# Mutating a minibinder against bacterial elongation factor 4

An isoleucine on a helix of bacterial elongation factor 4 sat at the centre of the site studied here, offering a hydrophobic surface to a 74-residue minibinder. All structures and binding effects below were predicted by computation, and none was measured.

Target sequence: MIEEILEPIANVEVVGPEEFAGNIMALAQEYRGKLKNMDYIDATRVVWHYELPMGEIIIDFYDRLKSATKGYATMNYEFKGYQADNLVKLDIFINNEKVEALTWVVHYDKAYYLGRDAVEKLKTLIPKHLFAIPLQAGLGNKIIARENISAIKKDVLAKCYGGDVSRKRKLLQKQKEGKKRMKAIGNVEIPTDTFVKMITRD

Starting binder: SKEPTPMDRKQYKRLADGLASMLAKKGKITKEEAEEYKRQGVEYLRRIFEEPSPEAVQKLFDLLFELRQKLKRN

The two are predicted to dock like this:
Amino acid sequence: MIEEILEPIANVEVVGPEEFAGNIMALAQEYRGKLKNMDYIDATRVVWHYELPMGEIIIDFYDRLKSATKGYATMNYEFKGYQADNLVKLDIFINNEKVEALTWVVHYDKAYYLGRDAVEKLKTLIPKHLFAIPLQAGLGNKIIARENISAIKKDVLAKCYGGDVSRKRKLLQKQKEGKKRMKAIGNVEIPTDTFVKMITRD
Amino acid sequence: SKEPTPMDRKQYKRLADGLASMLAKKGKITKEEAEEYKRQGVEYLRRIFEEPSPEAVQKLFDLLFELRQKLKRN
């Protein structure tokens, strides 16, 4: 039997003006919310009771809720429990090596989009090196998105003035040391803000 | 089996670490404060594995929410 992936679910109370009801409900639906109840506090304020995946909430739901309601909506949340869904493990490969620190559990319906978005973001987040860096996203044994970070152009070497062999040799040594350092970094945790930047929606 | 996947819990800890690091780089918290947030994330993840309780999950997400809010302030 394929193991079900459980995700943490929160009970979420959104309080806000009725005039923003359409915006609030559309946003909650985008974040896989299930409307459980809707109560009027008074003539103009409403409480929406949602069940939302906590993983969706923590990305940027609150910020977008504030934007969609001109700052007037608020929310409270409380962990409800785990629920199974069509969740898949999105693997990230940098320089042909799986990076566990960037593994990301996503909903199946969004996996191809998120995989492509992730490698495109990683292309901008990882600086160029003295060698090309292939980037891939995969679901299980299937690669669903690819990008490549080009190597630093030879302009560094071409700026050796007057054919100075000593400067050229020093520059080449710096490139070798940089490549060796990056390999060592490749065996250590990726900078911790890379994951945040990779998964952040716009 | 209906067990929660460890990948879900670990990714949230990675998110907390990343947010703490970003706050420190922006000068919104000290490096020492960032390390304390990261240590709290390790503790909450450990509790989720050893004695899973709604409180441990709630605390991990409270940490994430706090860090998100601090990051959005200018």

That isoleucine was target I58. The binder met it with helices 1 and 3, while its N-terminal loop lay against the target's N-terminal stretch. Each trial mutated the binder and was compared with the baseline, the best design up to that point.

## Trial 1: L15K+D62A

Binder L15, in helix 1, rested against target I58 and V196, and binder D62, in helix 3, hydrogen-bonded to target Y77. The double mutant was predicted to bind far more weakly and was dropped. It had no reliable bound arrangement. Placing a charge among hydrophobic residues and removing a hydrogen-bonding carboxylate could each have been costly, and the trial did not separate them.

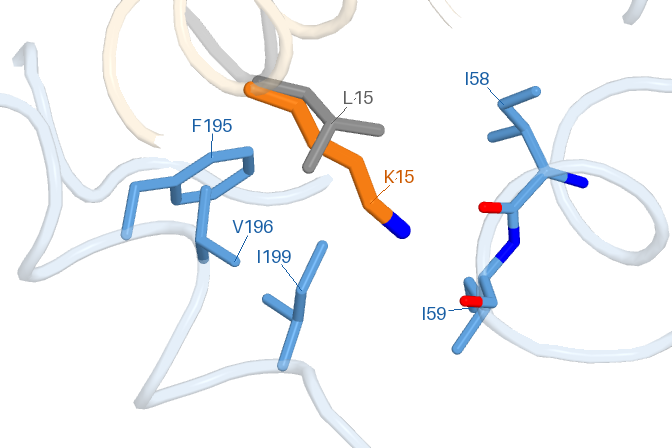
L15K laid onto the earlier design's pose near target I58, V196 and I199, with the old side chain gray, the new one orange and target residues blue. Each close-up shows one of several predicted models, with close polar atoms joined by dashes; the text goes by what most predictions agree on, which may be fewer bonds.

## Trial 2: K2L

K2, in the binder's N-terminal loop, had no lasting contact with the target. Leucine left predicted affinity about the same and was not kept. It reached target E4, but touching a charged loop residue at the rim probably buried little hydrophobic surface.

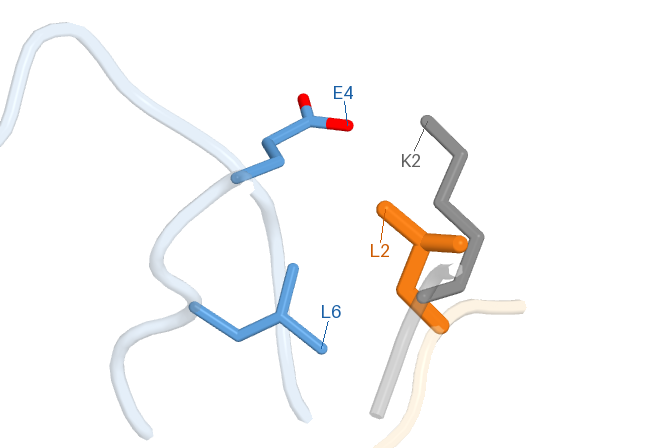
K2L beside target E4 and L6.

## Trial 3: Q11E+K72T

Binder Q11, in helix 1, touched target V105 and F195 and hydrogen-bonded to the V105 backbone. Binder K72, in helix 3, formed a salt bridge with target D63. The pair was expected to leave affinity essentially unchanged, so the baseline stood.

Binder E11 lay against target W104 and F195 without the hydrogen bond, while binder T72 hydrogen-bonded to D63. Binder M7 and F65 gained contacts with target V105 and I58, respectively, and binder K25 came near the like-charged target K197. Gains and losses may have cancelled.

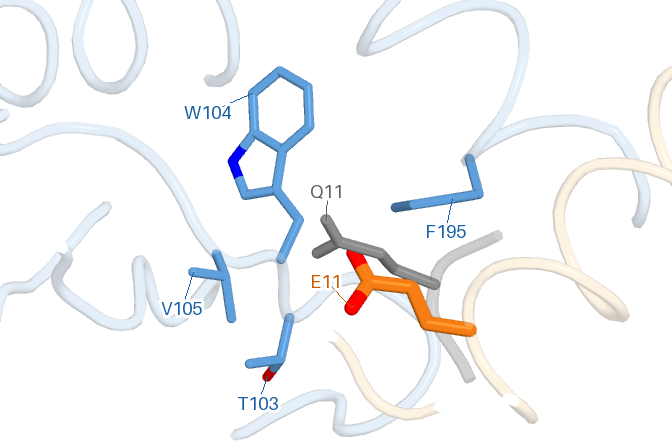
Q11E with target T103, W104, V105 and F195.

## Trial 4: L64W+Q69L

In binder helix 3, L64 touched target I58 and Q69 touched target Y62. This variant was predicted to bind much more weakly and was discarded. The complex could not be modelled with confidence. Tryptophan may have fitted poorly in the space shaped around leucine, although the loss of the polar glutamine could also have mattered.

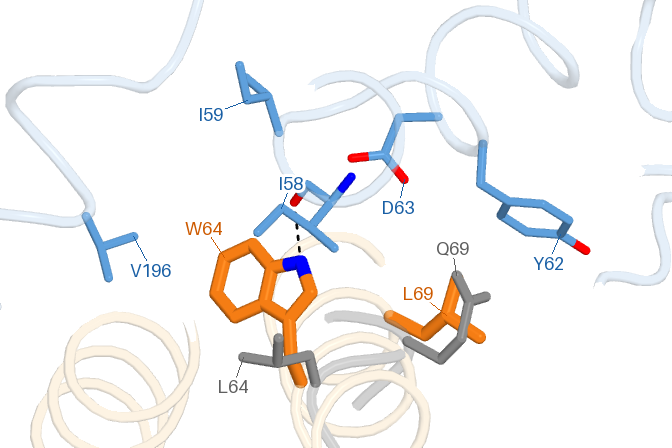
L64W+Q69L near target I58, I59, Y62 and D63.

## Trial 5: F61R

Binder F61, in helix 3, nestled among target P8, M54 and I58. Arginine was expected to reduce affinity sharply, and the baseline was retained. No dependable binding mode emerged. This mutation came alone, so the loss belonged to position 61, where a flexible, charged side chain presumably could not replace a ring in a nonpolar pocket.

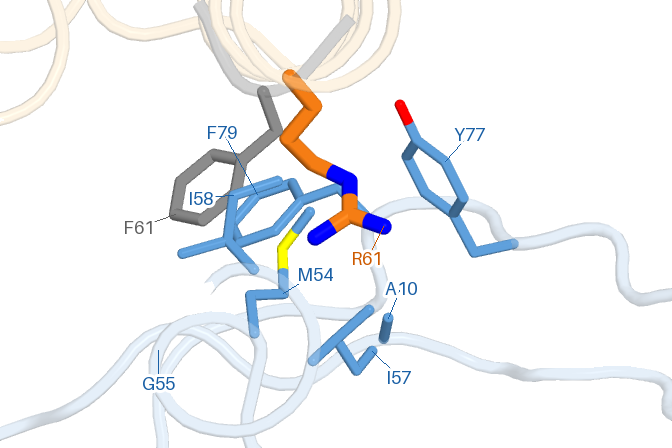
F61R laid onto the earlier design's pose among target M54, I58, Y77 and F79.

## Trial 6: L19V+E66K

Binder L19, in helix 1, touched target V196, whereas E66, in helix 3, made no persistent contact. The variant was predicted to bind more tightly and became the baseline.

V19 still touched V196, and K66 stayed clear of the target. The new contacts arose elsewhere: binder R68 met target T200 and formed a salt bridge with target D202, which binder L71 also touched. The smaller valine may have let the helices settle closer, or the charge reversal may have suited this acidic surface. Neither mutation could be credited alone.

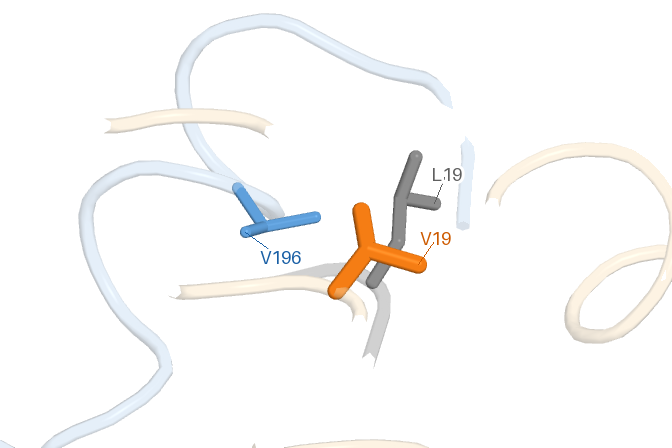
L19V next to target V196.

## Trial 7: T5S+D17F+R73E

In the new baseline, none of binder T5 (N-terminal loop), D17 (helix 1) or R73 (C-terminal loop) held a steady target contact. Together the mutations were expected to enhance affinity, and all were carried forward.

The backbone of S5 hydrogen-bonded to the backbones of target E4 and L6, while F17 and E73 remained out of contact. Binder P4, M7 and F65 gained contacts with target E4, Y82 and I57, respectively; binder R9 left Y82, and binder Y12 left target G55. Serine may have eased the strand-like pairing, though its contribution was not isolated.

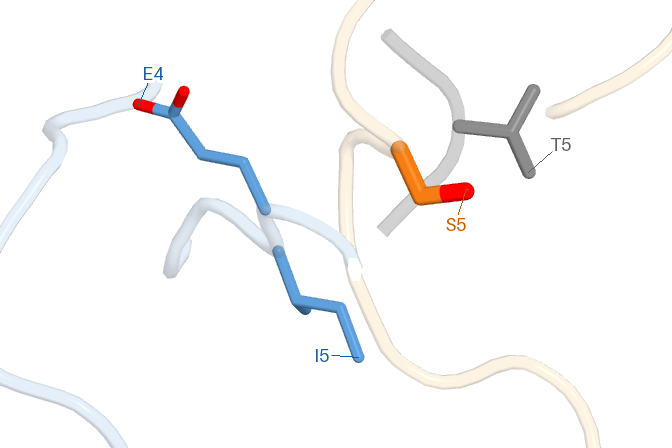
T5S alongside target E4 and I5.

## Trial 8: P4K+F61Y

Binder P4 leaned on target E4 and L6. Binder F61 occupied its pocket and also shared a backbone hydrogen bond with target Y77. A large drop in predicted affinity ruled this pair out, and the binder could not be placed reliably. Tyrosine's hydroxyl may have lacked room or a partner in the pocket, but losing proline could also have loosened the loop.

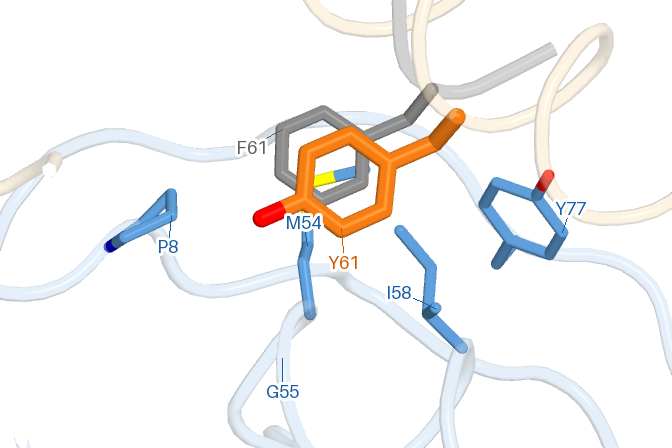
F61Y among target P8, M54, I58 and Y77.

## Trial 9: Q11V

Binder Q11 now touched target W104 and still hydrogen-bonded to the V105 backbone. The valine variant was predicted to bind more weakly and was set aside.

V11 kept the W104 contact but lost the hydrogen bond, and binder P4, M7 and F65 lost contacts with target E4, Y82 and I58, respectively. Glutamate had also lacked that bond in trial 3 with no net cost, albeit alongside K72T. Valine's short reach or poorer fit in a helix may therefore have mattered more.

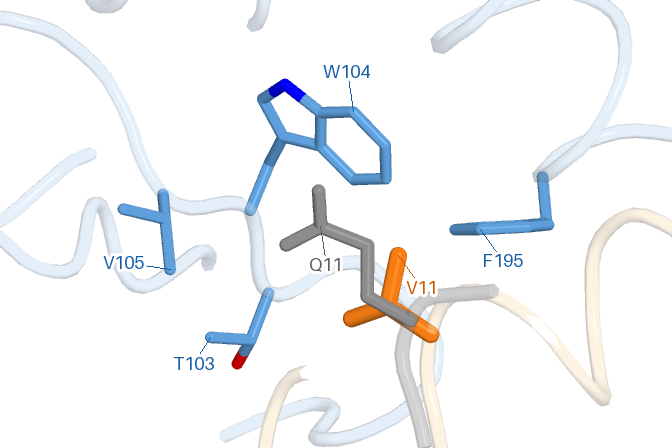
Q11V near target T103, W104, V105 and F195.

## Trial 10: P52G

P52 sat in the binder loop before helix 3, away from the target. Glycine was expected to enhance affinity, and this variant became the baseline.

G52 made no target contact either, while binder M7 lost its contact with target Y82 and binder F65 with target Y77. The contacts did not explain the gain. A more flexible loop might have helped position helix 3.

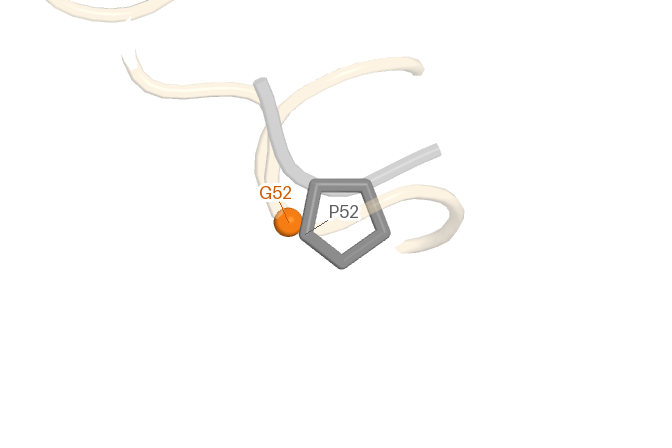
P52G, with no target residue close enough to be drawn.

## Trial 11: R14L+F61M+K72I

Binder R14, in helix 1, hydrogen-bonded to the backbone of target E100 and touched A101. Binder F61 filled its pocket, and binder K72 formed salt bridges with target D63 and D202. The triple mutant was predicted to bind far more weakly and was rejected. It yielded no trustworthy complex. An aromatic ring and the positive charges disappeared together, so the loss could not be assigned to one position.

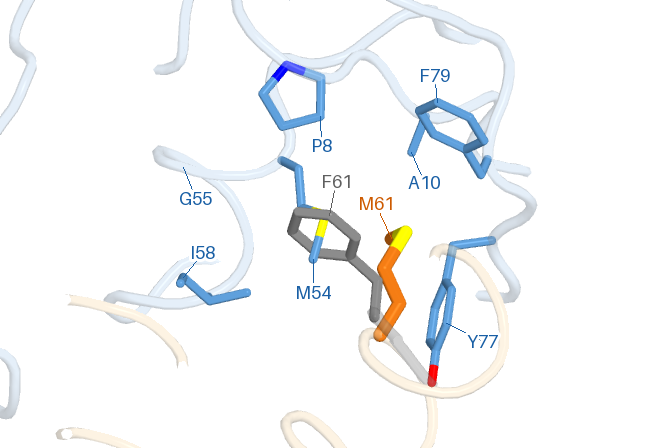
F61M near target P8, M54, I58, Y77 and F79.

## Trial 12: R14A

Here binder R14, with its contacts to target E100 and A101, was changed alone. Alanine was expected to reduce affinity greatly, so arginine stayed.

A14 only grazed A101 and lost the hydrogen bond. The N-terminal loop also rearranged: binder S5 lost its backbone pairing and P4 left target E4, while binder P6 met target L6 and E7. Binder Q11 gained a hydrogen bond to the target T103 backbone. Arginine's long hydrogen-bond donor probably anchored helix 1, a role leucine could not have filled in trial 11 either.

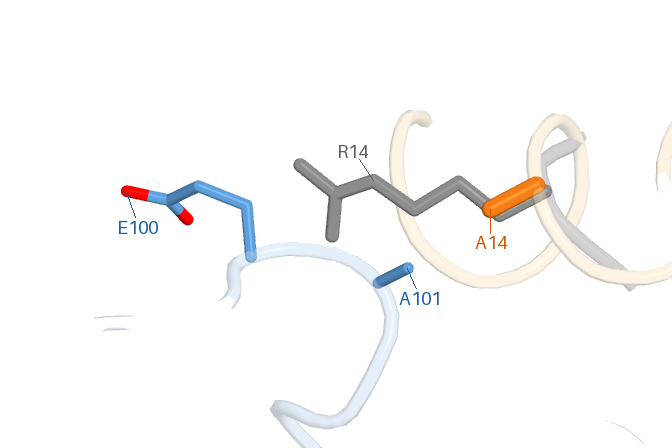
R14A opposite target E100 and A101.

## Trial 13: S5I+M7I+A24L

Binder S5 paired with the backbones of target E4 and L6, binder M7 touched target P8, and A24, in helix 1, had no stable contact. The variant was predicted to bind more weakly and was not adopted.

Binder I7 still touched P8 and L24 made no contact, but binder I5 paired only with L6, and binder P4 lost E4. Branched side chains may have disturbed the loop's fit, though no mutation was isolated.

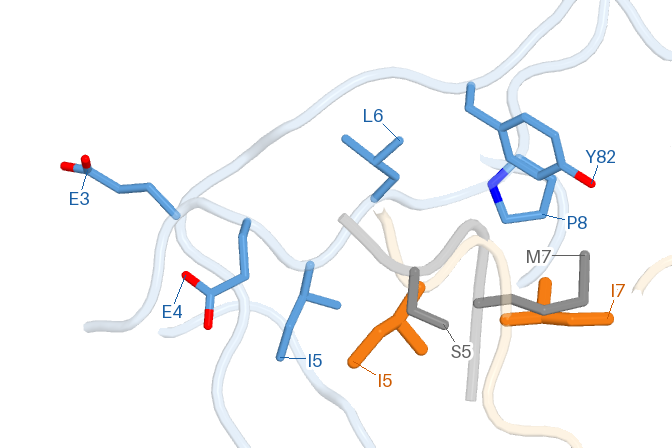
S5I+M7I along target E4, I5, L6, P8 and Y82.

## Trial 14: L64M

Binder L64 still lay against target I58. Despite its similar size, methionine was expected to reduce affinity steeply and was discarded.

M64 kept the I58 contact, and binder S5 lost its hydrogen bond to target E4, which hardly explained so large an effect. Taken with trial 4, the result suggested that leucine's particular shape mattered beyond hydrophobicity.

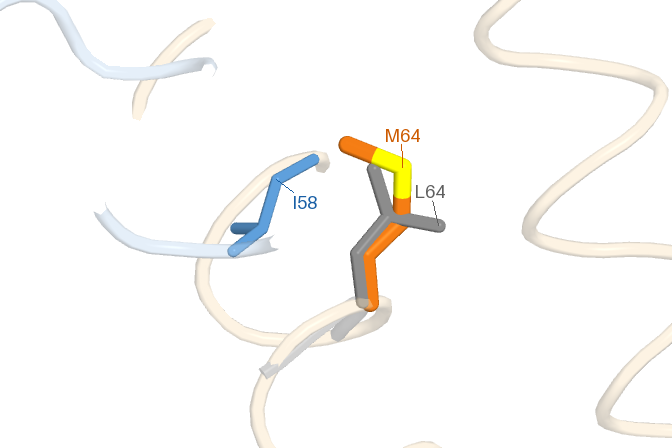
L64M against target I58.

## Trial 15: P6K

Binder P6, in the N-terminal loop, rested on target Y82. With lysine, the design was predicted to bind more weakly, and the baseline held.

K6 still touched Y82, now joined by binder M7, but binder Y12 lost target I58 and binder K25 lost a hydrogen bond to target T192. Proline's rigidity may have helped hold helix 1 in place.

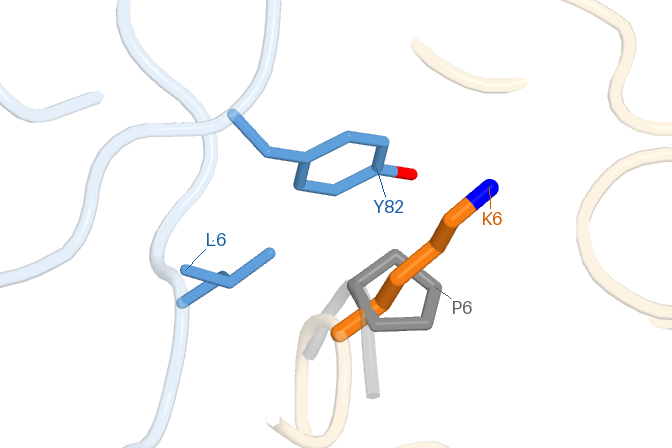
P6K beside target L6 and Y82.

## The final design

The best design came from trial 10 and carried T5S+D17F+L19V+P52G+E66K+R73E. It was predicted to bind far more tightly than the start, with a confidently modelled interface.

Final binder: SKEPSPMDRKQYKRLAFGVASMLAKKGKITKEEAEEYKRQGVEYLRRIFEEGSPEAVQKLFDLLFKLRQKLKEN

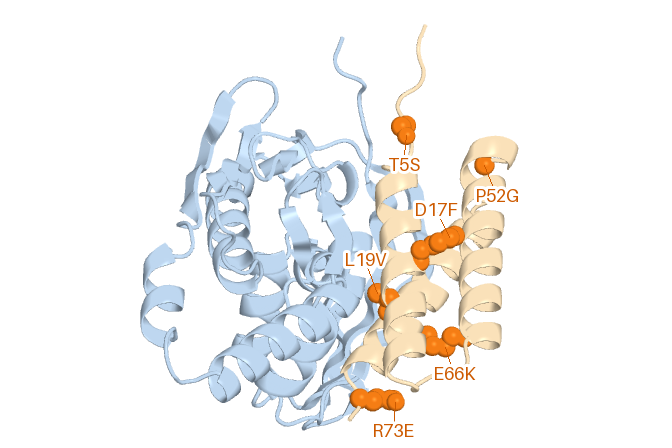
The whole final complex, with the target pale blue, the binder pale orange and side chains that differ from the start as orange spheres.

## What this target wants from a binder

The predictions favored a closely fitted hydrophobic core around target I58, with phenylalanine at binder position 61 and leucine at 64. They also favored arginine at 14, reaching the target E100 backbone, glutamine over valine at 11, and proline over lysine at 6. Single mutations supported each of these choices, as they did glycine at 52.

Less direct evidence favored hydrophobic L15 near target I199, D62 hydrogen-bonding to target Y77, and a small residue at 5 pairing with the target backbone. Binder F65 covered target I58, Y62 and M75, and binder R68 and K72 met the acidic edge at target D202 and D63, although threonine at 72 was tolerated alongside Q11E.

The changes to avoid were charge in the hydrophobic core, reshaping its side chains, and removing the arginine at 14. Predicted gains came instead from changes at the interface's margins and beyond.